Student: The target is the bacterial UPF0102 protein JGI23_01712: MKDKGKIGEEIAVKFLSEKGYKILRRNYRFGHGEIDIIAMDGDILVFVEVKTRFSDKFGLPEDSVTIKKRKQLKKIAGAFLQFNDVKFSECRFDVVSIILQGRNVQINHIENAFQ

The starting design is an 87-residue minibinder: MSEKKKEILKRFREKFPKLMEKFLNKIFYNQEDEEDELEKEIEKAKGKDEKKKEELQELIDFKEALIDIILFPYRIINSIFKYLLNQ

In silico complex, binder last:
């Protein structure tokens, strides 16, 4: 049985690609953490956190990112920028929230989810 | 500079960031384990262990200083490579 996180990540990659994003890296790890997707939206460098839920009983998944997780993601993004040559005009952090409910897929893309 | 030396510098320029990334990743992975253990002890004491809080802050400060100490020379070395390869 496929992990729901892996299923959600594949959905997010396809969703972003169909929006015209260029996928640069998946599952970039630094230290104990990782950034799920790193992509270009034109000349904007985007670090994406993917949140996936299976539920027929839940409300919307938690779209916010905890303060501790924000700090962790910022450090991982910083490592990416130090060690990878990427030209960009600006960067941002997005959340792609995915609800899997039976055969239904709901995707909520939150641009600039945190600073 | 000879074409052979330029080729050697290009190969090194491509590999050096990966080596440094790998080196720093190992250091921070281990230090994050120590930070996580201290955070668990602080939570177990319901945030009242001030000595453990100081230890955690010292580890965080050390990690930030280590980043600066390592990354500053790394950036200088990369700038030198870019300069030499443009000659």
């Amino acid at each position: 049985m496929k992990d729901k996180g892996k299923i959600g990540e594949e959905i997010a990659v396809k969703f972003l690609s169909e929006k015209g994003y260029k996928i640069l890296r998946r599952n970039y790890r630094f230290g104990h953490g990782e950034i799920d997707i790193i992509a270009m939206d034109g000349d904007i460098l985007v670090f994406v956190e993917v949140k996936t839920r299976f539920s027929d009983k839940f409300g919307l998944p938690e779209d916010s990112v905890t303060i501790k997780k924000r700090k962790q993601l910022k450090k991982i993004a910083g490592a990416f920028l130090q060690f990878n040559d990427v030209k960009f005009s600006e960067c941002r952090f997005d959340v792609v929230s995915i609800i899997l409910q039976g055969r239904n897929v709901q995707i909520n893309h939150i641009e600039n989810a945190f600073q | 500079m000879s074409e052979k030396k330029k080729e050697i510098l290009k190969r090194f320029r491509e590999k050096f960031p990966k080596l440094m990334e790998k080196f720093l990743n190992k250091i921070f992975y281990n230090q994050e384990d120590e930070e996580d253990e201290l955070e668990k002890e602080i939570e177990k004491a319901k945030g009242k262990d001030e000595k453990k809080k100081e230890e955690l802050q010292e580890l965080i400060d050390f990690k930030e200083a280590l980043i600066d100490i390592i990354l500053f020379p790394y950036r200088i070395i990369n700038s030198i490579f870019k300069y030499l390869l443009n000659q």

How does it sit?

Tutor: All structures and binding effects here are computed predictions, not experimental measurements. Along binder helix 1, Pro17, Met20, Glu21, Leu24 and Phe28 cover an aromatic patch formed by the target's Tyr28, Phe30 and Phe83. Binder Asn25, Tyr29, Glu32 and Asp33 meet the target's Gly31–His32 loop, while Arg13 and Glu39 form salt bridges with target Asp85 and Lys68. From helix 2, Leu71, Tyr74 and Arg75 gather around target Gln82 and Phe83.

Student: What does Asp36→Tyr + Glu64→Ala + Leu71→Ala do to the binder?

Tutor: This variant is predicted to bind more weakly, so the start remains the working design. It has no reliable pose. Alanine may be too short to replace leucine against target Gln82 and Phe83, but the three substitutions cannot be judged separately.

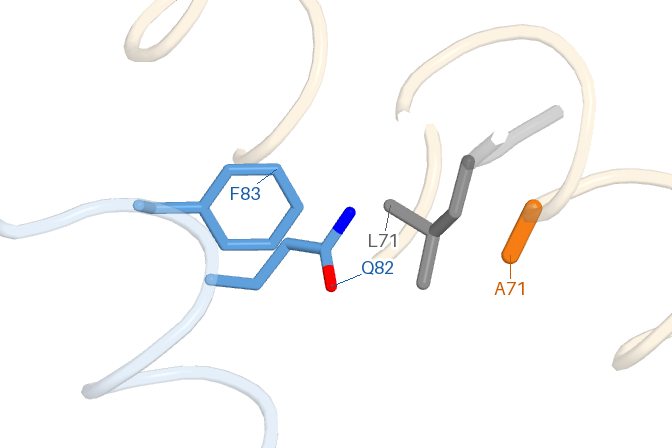
Leu71→Ala near target Gln82 and Phe83, with the old side chain gray, the new one orange and target residues blue. These views use one predicted model apiece and draw its polar contacts as dashes; some don't hold up in repeat predictions, and the text doesn't count them.

Student: And Pro17→Arg + Asn78→Lys?

Tutor: The calculation favors the pair, which enters the working design. Arg17 rests on target Phe83 as proline does, and Lys78 adds a hydrogen bond to the target's Gln82 backbone, although binder Arg13 and Met20 lose contacts. Removing proline might also steady helix 1.

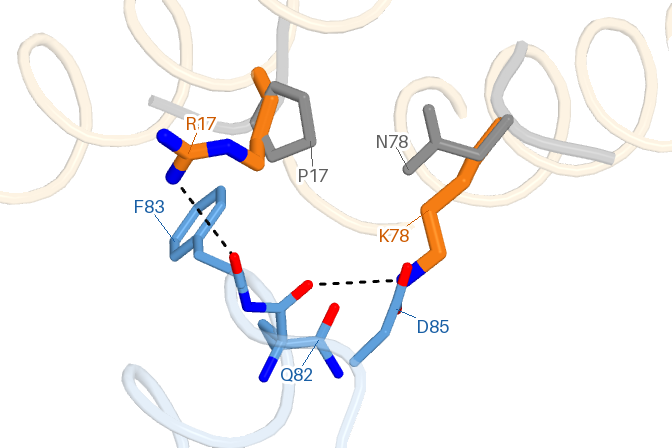
Pro17→Arg + Asn78→Lys with target Gln82, Phe83 and Asp85.

Student: What about Leu24→Ile?

Tutor: It is predicted to bind more tightly and is kept. In the working design, leucine reaches only target Phe83, whereas isoleucine touches Phe30 too. Branching nearer the backbone apparently fits these two rings better.

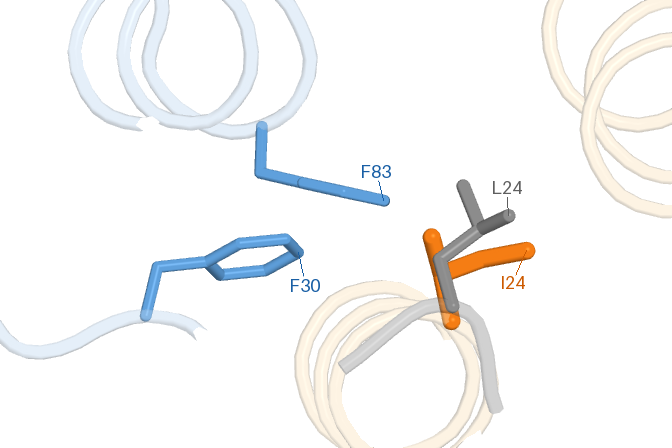
Leu24→Ile with target Phe30 and Phe83.

Student: How does Glu39→Asp + Arg75→Lys + Lys78→Phe fare?

Tutor: It is strongly disfavored by the calculation and dropped. The original side chains supply a salt bridge to target Lys68 and hydrogen bonds to target Gln82. Disrupting those could be costly, though without a dependable pose that remains a guess.

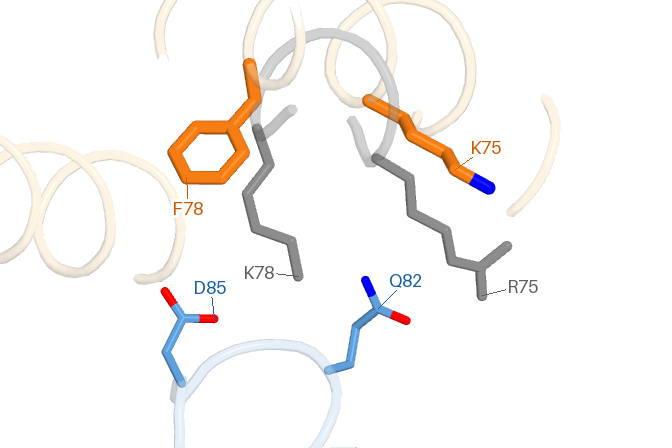
Lys78→Phe + Arg75→Lys laid onto the earlier design's pose, with target Gln82 and Asp85.

Student: And Glu21→Val alone?

Tutor: Predicted binding is far weaker, so glutamate stays. It hydrogen-bonds to target Tyr28 and lies against target Phe83. The variant cannot be placed with confidence, but valine is shorter and cannot make that hydrogen bond, which plausibly explains the loss.

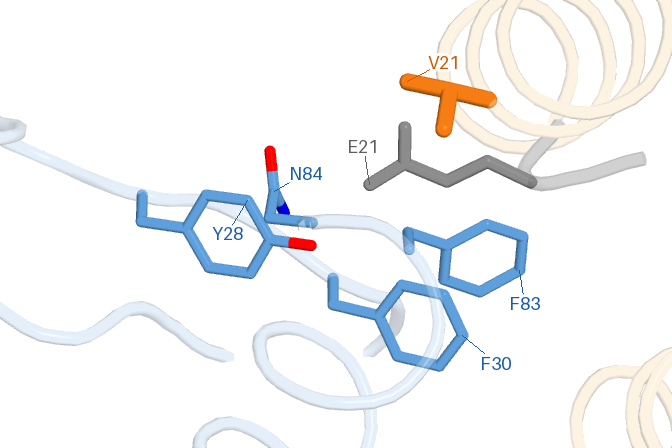
Glu21→Val with target Tyr28, Phe30, Phe83 and Asn84.

Student: What happens with Lys53→Glu + Leu71→Tyr + Lys82→Asn?

Tutor: This is computed to be favorable, and all three carry forward. Only Tyr71 holds a contact, covering target Gln82 and Phe83 as leucine does, but with a broad ring. Elsewhere, binder Glu64 gains salt bridges to target Lys71 and Lys75, while binder Arg75 loses its hydrogen bond. Tyrosine is a likely contributor, though it is not isolated here.

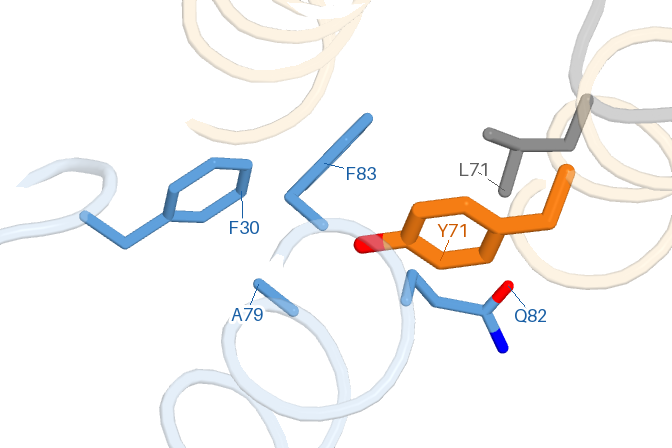
Leu71→Tyr with target Phe30, Ala79, Gln82 and Phe83.

Student: What of Glu64→Asp?

Tutor: Predicted binding is essentially unchanged, and the working design keeps glutamate. Aspartate gives up packing against target Lys75 but retains both salt bridges, suggesting that charge matters more than length here.

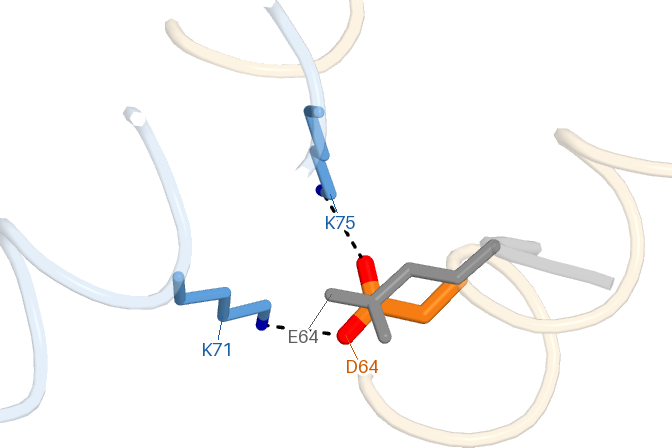
Glu64→Asp with target Lys71 and Lys75.

Student: And Ile24→Leu + Asp33→Glu + Tyr71→Leu?

Tutor: The calculation disfavors it, so it is set aside. Leu24 loses target Phe30, Leu71 loses target Phe83, and Glu33 touches target His32 without aspartate's hydrogen bond. Any of these could outweigh the hydrogen bond that binder Arg75 regains.

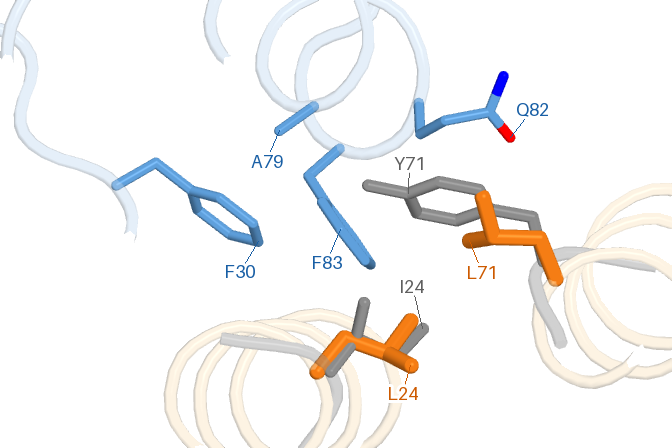
Tyr71→Leu + Ile24→Leu with target Phe30, Ala79, Gln82 and Phe83.

Student: How about Glu32→Gln + Ala45→Leu + Glu64→Asp?

Tutor: It is computed to be about neutral and is not adopted. Gln32 preserves the hydrogen bond to the target's His32 backbone, which needs no charge. Asp64 again pairs with both target lysines, and binder position 45 makes no lasting contact either way.

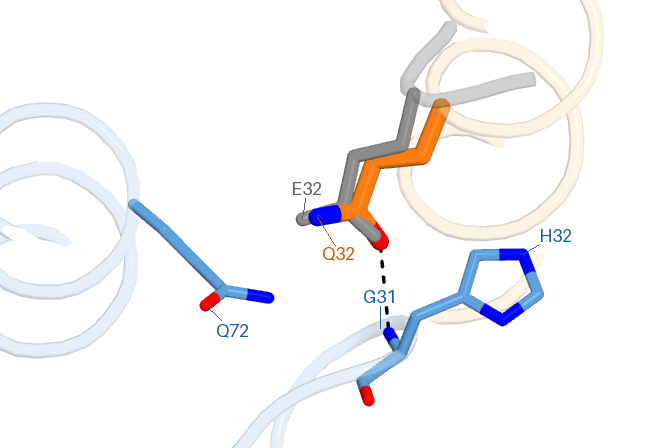
Glu32→Gln with target Gly31, His32 and Gln72.

Student: What does Glu14→Lys + Tyr71→Ile + Arg75→Gln do?

Tutor: It is predicted to bind more weakly, leaving the working design as it is. Ile71 only grazes target Gln82 and misses Phe83, while Lys14 stays off the interface. Binder Gln75 and Tyr74 gain hydrogen bonds to target Gln82, and Arg17 replaces Lys78 as the partner of target Asp85. These polar gains seemingly cannot make up for the lost packing.

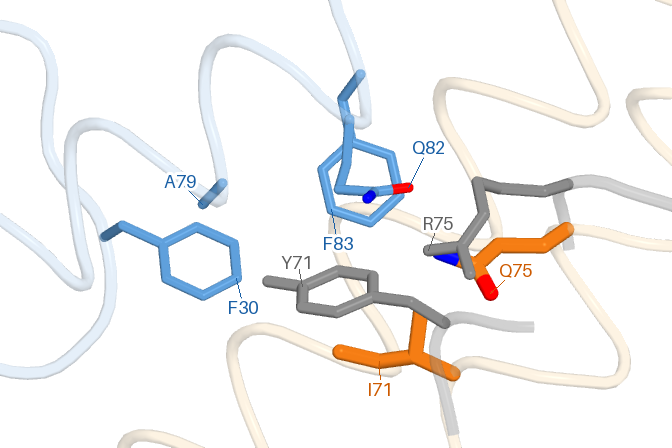
Tyr71→Ile + Arg75→Gln with target Phe30, Ala79, Gln82 and Phe83.

Student: And Asn25→Ser?

Tutor: Serine is favored by the calculation and joins the working design. Like asparagine, it touches target Phe30 and hydrogen-bonds to the Gly31 backbone. Its smaller size may let neighbors settle: binder Glu21 gains packing on target Tyr28 and Arg75 bonds to target Gln82 again, although Glu64 loses some packing.

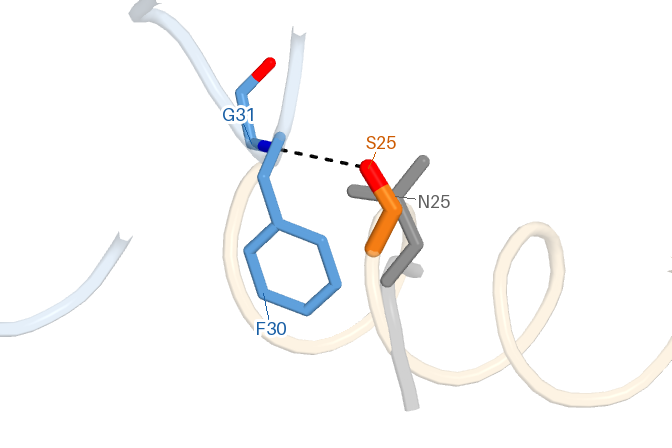
Asn25→Ser with target Phe30 and Gly31.

Student: What about Ile76→Thr?

Tutor: The prediction hardly moves, and isoleucine stays. Neither side chain at this helix 2 position engages the target, which fits the lack of effect.

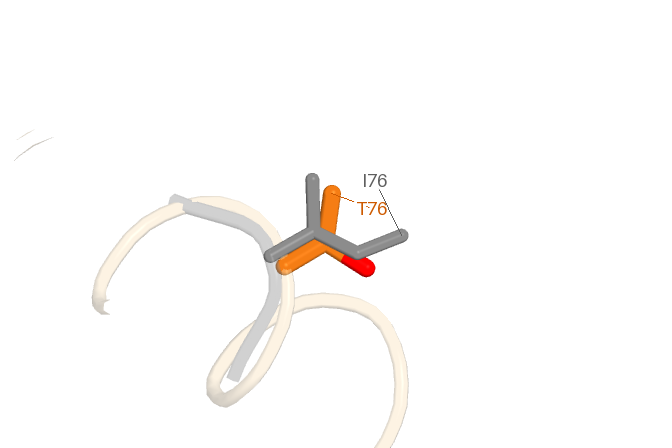
Ile76→Thr, with no target residue near enough to draw.

Student: How does Phe23→Val + Glu64→Asp + Ile70→Met fare?

Tutor: It is predicted to bind more tightly and becomes the working design. Asp64 keeps the bridge to target Lys71 and makes a backbone hydrogen bond with target Lys75, which now pairs with binder Asp68. Binder Phe28 also reaches target Gly31, and Glu32 bonds to target Gln72. Val23 and Met70 have no steady target contact, but since Glu64→Asp alone is neutral in an earlier design, they may help indirectly by adjusting the helices.

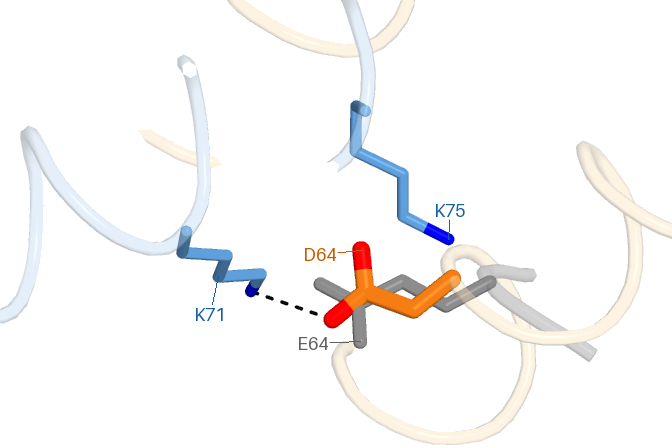
Glu64→Asp with target Lys71 and Lys75.

Student: And Arg17→Pro + Glu35→Lys + Ile60→Leu?

Tutor: That is computed to be highly unfavorable and is discarded. Pro17 scarcely reaches target Phe83, and Leu60 loses a marginal contact with target Lys71. That lysine also loses its salt bridges to binder positions 35 and 64. Repulsion from the new Lys35 is a plausible cause, though proline may contribute.

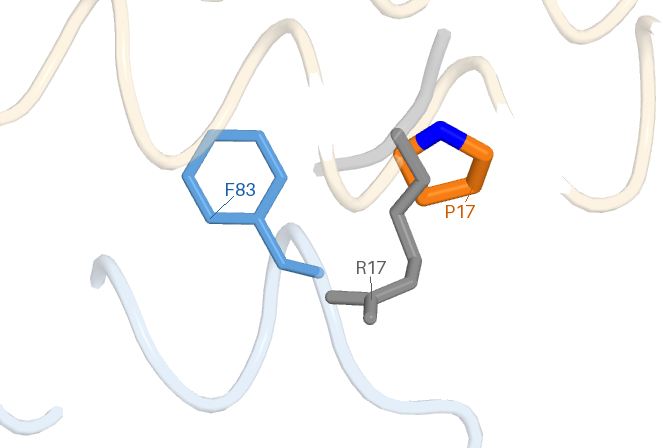
Arg17→Pro with target Phe83.

Student: What happens with Tyr71→Lys?

Tutor: It is predicted to bind much more weakly, so tyrosine stays. The ring covers target Ala79, Gln82 and Phe83, whereas lysine touches only Gln82. Salt bridges to the target's own Lys71 vanish too, despite some new contacts elsewhere. A flexible, charged side chain seems ill suited to this largely nonpolar patch.

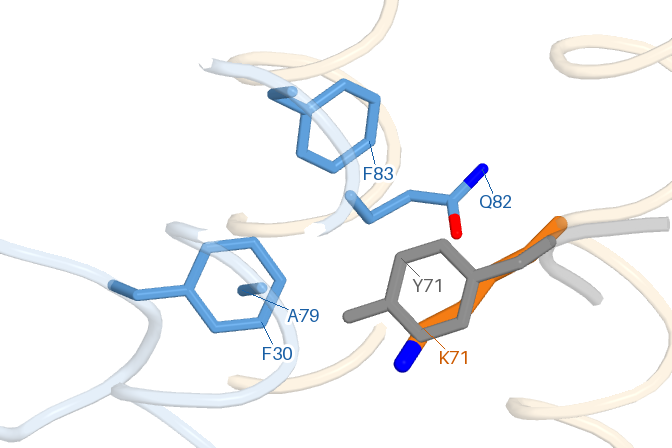
Tyr71→Lys with target Phe30, Ala79, Gln82 and Phe83.

Student: And Arg17→Trp + Tyr74→Gln?

Tutor: The calculation strongly disfavors the pair, and neither is kept. Trp17 still lies against target Phe83, but Gln74 only brushes the ring that tyrosine packs against. Binder Glu35 and Asp68 also lose salt bridges, while Asp64 gains one. Lost aromatic packing may be responsible, though tryptophan's bulk cannot be excluded.

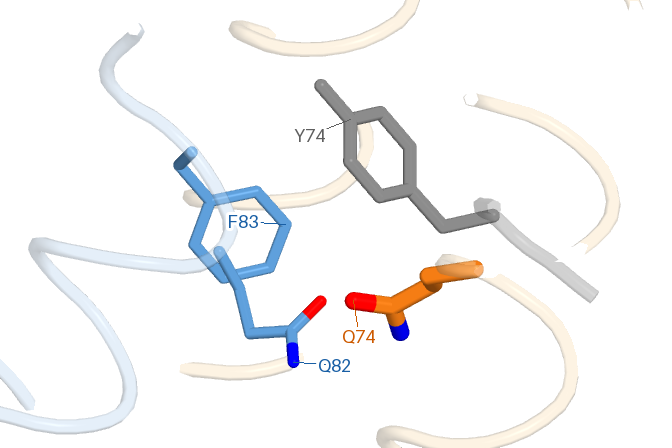
Tyr74→Gln with target Gln82 and Phe83.

Student: Which design comes out best overall?

Tutor: The one carrying Pro17→Arg + Phe23→Val + Leu24→Ile + Asn25→Ser + Lys53→Glu + Glu64→Asp + Ile70→Met + Leu71→Tyr + Asn78→Lys + Lys82→Asn. It is predicted to bind far more tightly than the start, with a confidently modelled interface.

Its sequence is: MSEKKKEILKRFREKFRKLMEKVISKIFYNQEDEEDELEKEIEKAKGKDEKKEEELQELIDFKDALIDIMYFPYRIIKSIFNYLLNQ

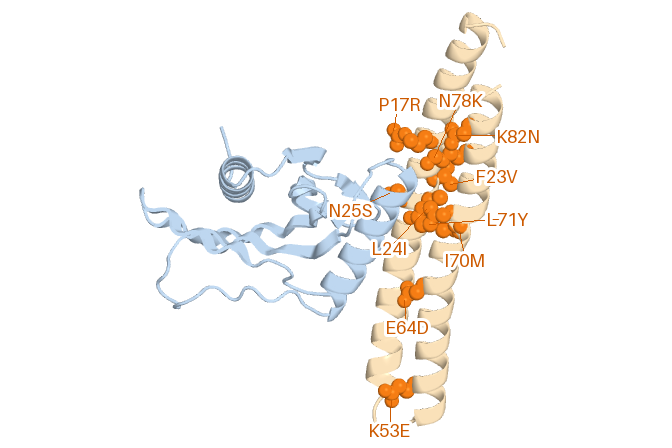
The final complex, with the target pale blue, the binder pale orange and side chains that differ from the start as orange spheres.

Student: So what does this target want from a binder?

Tutor: The predictions favor close nonpolar packing around target Phe30 and Phe83, supplied by branched Ile24 and aromatic Phe28, Tyr71 and Tyr74. Beside that patch they favor hydrogen-bonding partners: Glu21 for target Tyr28, small Ser25 for target Gly31, and Glu32 and Asp33 for target His32. Acidic binder residues at 35, 36, 39, 64 and 68 complement target Lys68, Lys71 and Lys75. At the edge, binder Arg17 rests on target Phe83 and Lys78 pairs with target Asp85.

The clearest things to avoid are valine at binder position 21 and lysine at 71, each strongly disfavored alone. Combined substitutions also caution against smaller aliphatic residues at 71, losing the ring at 74, and placing a positive charge opposite the target's lysines.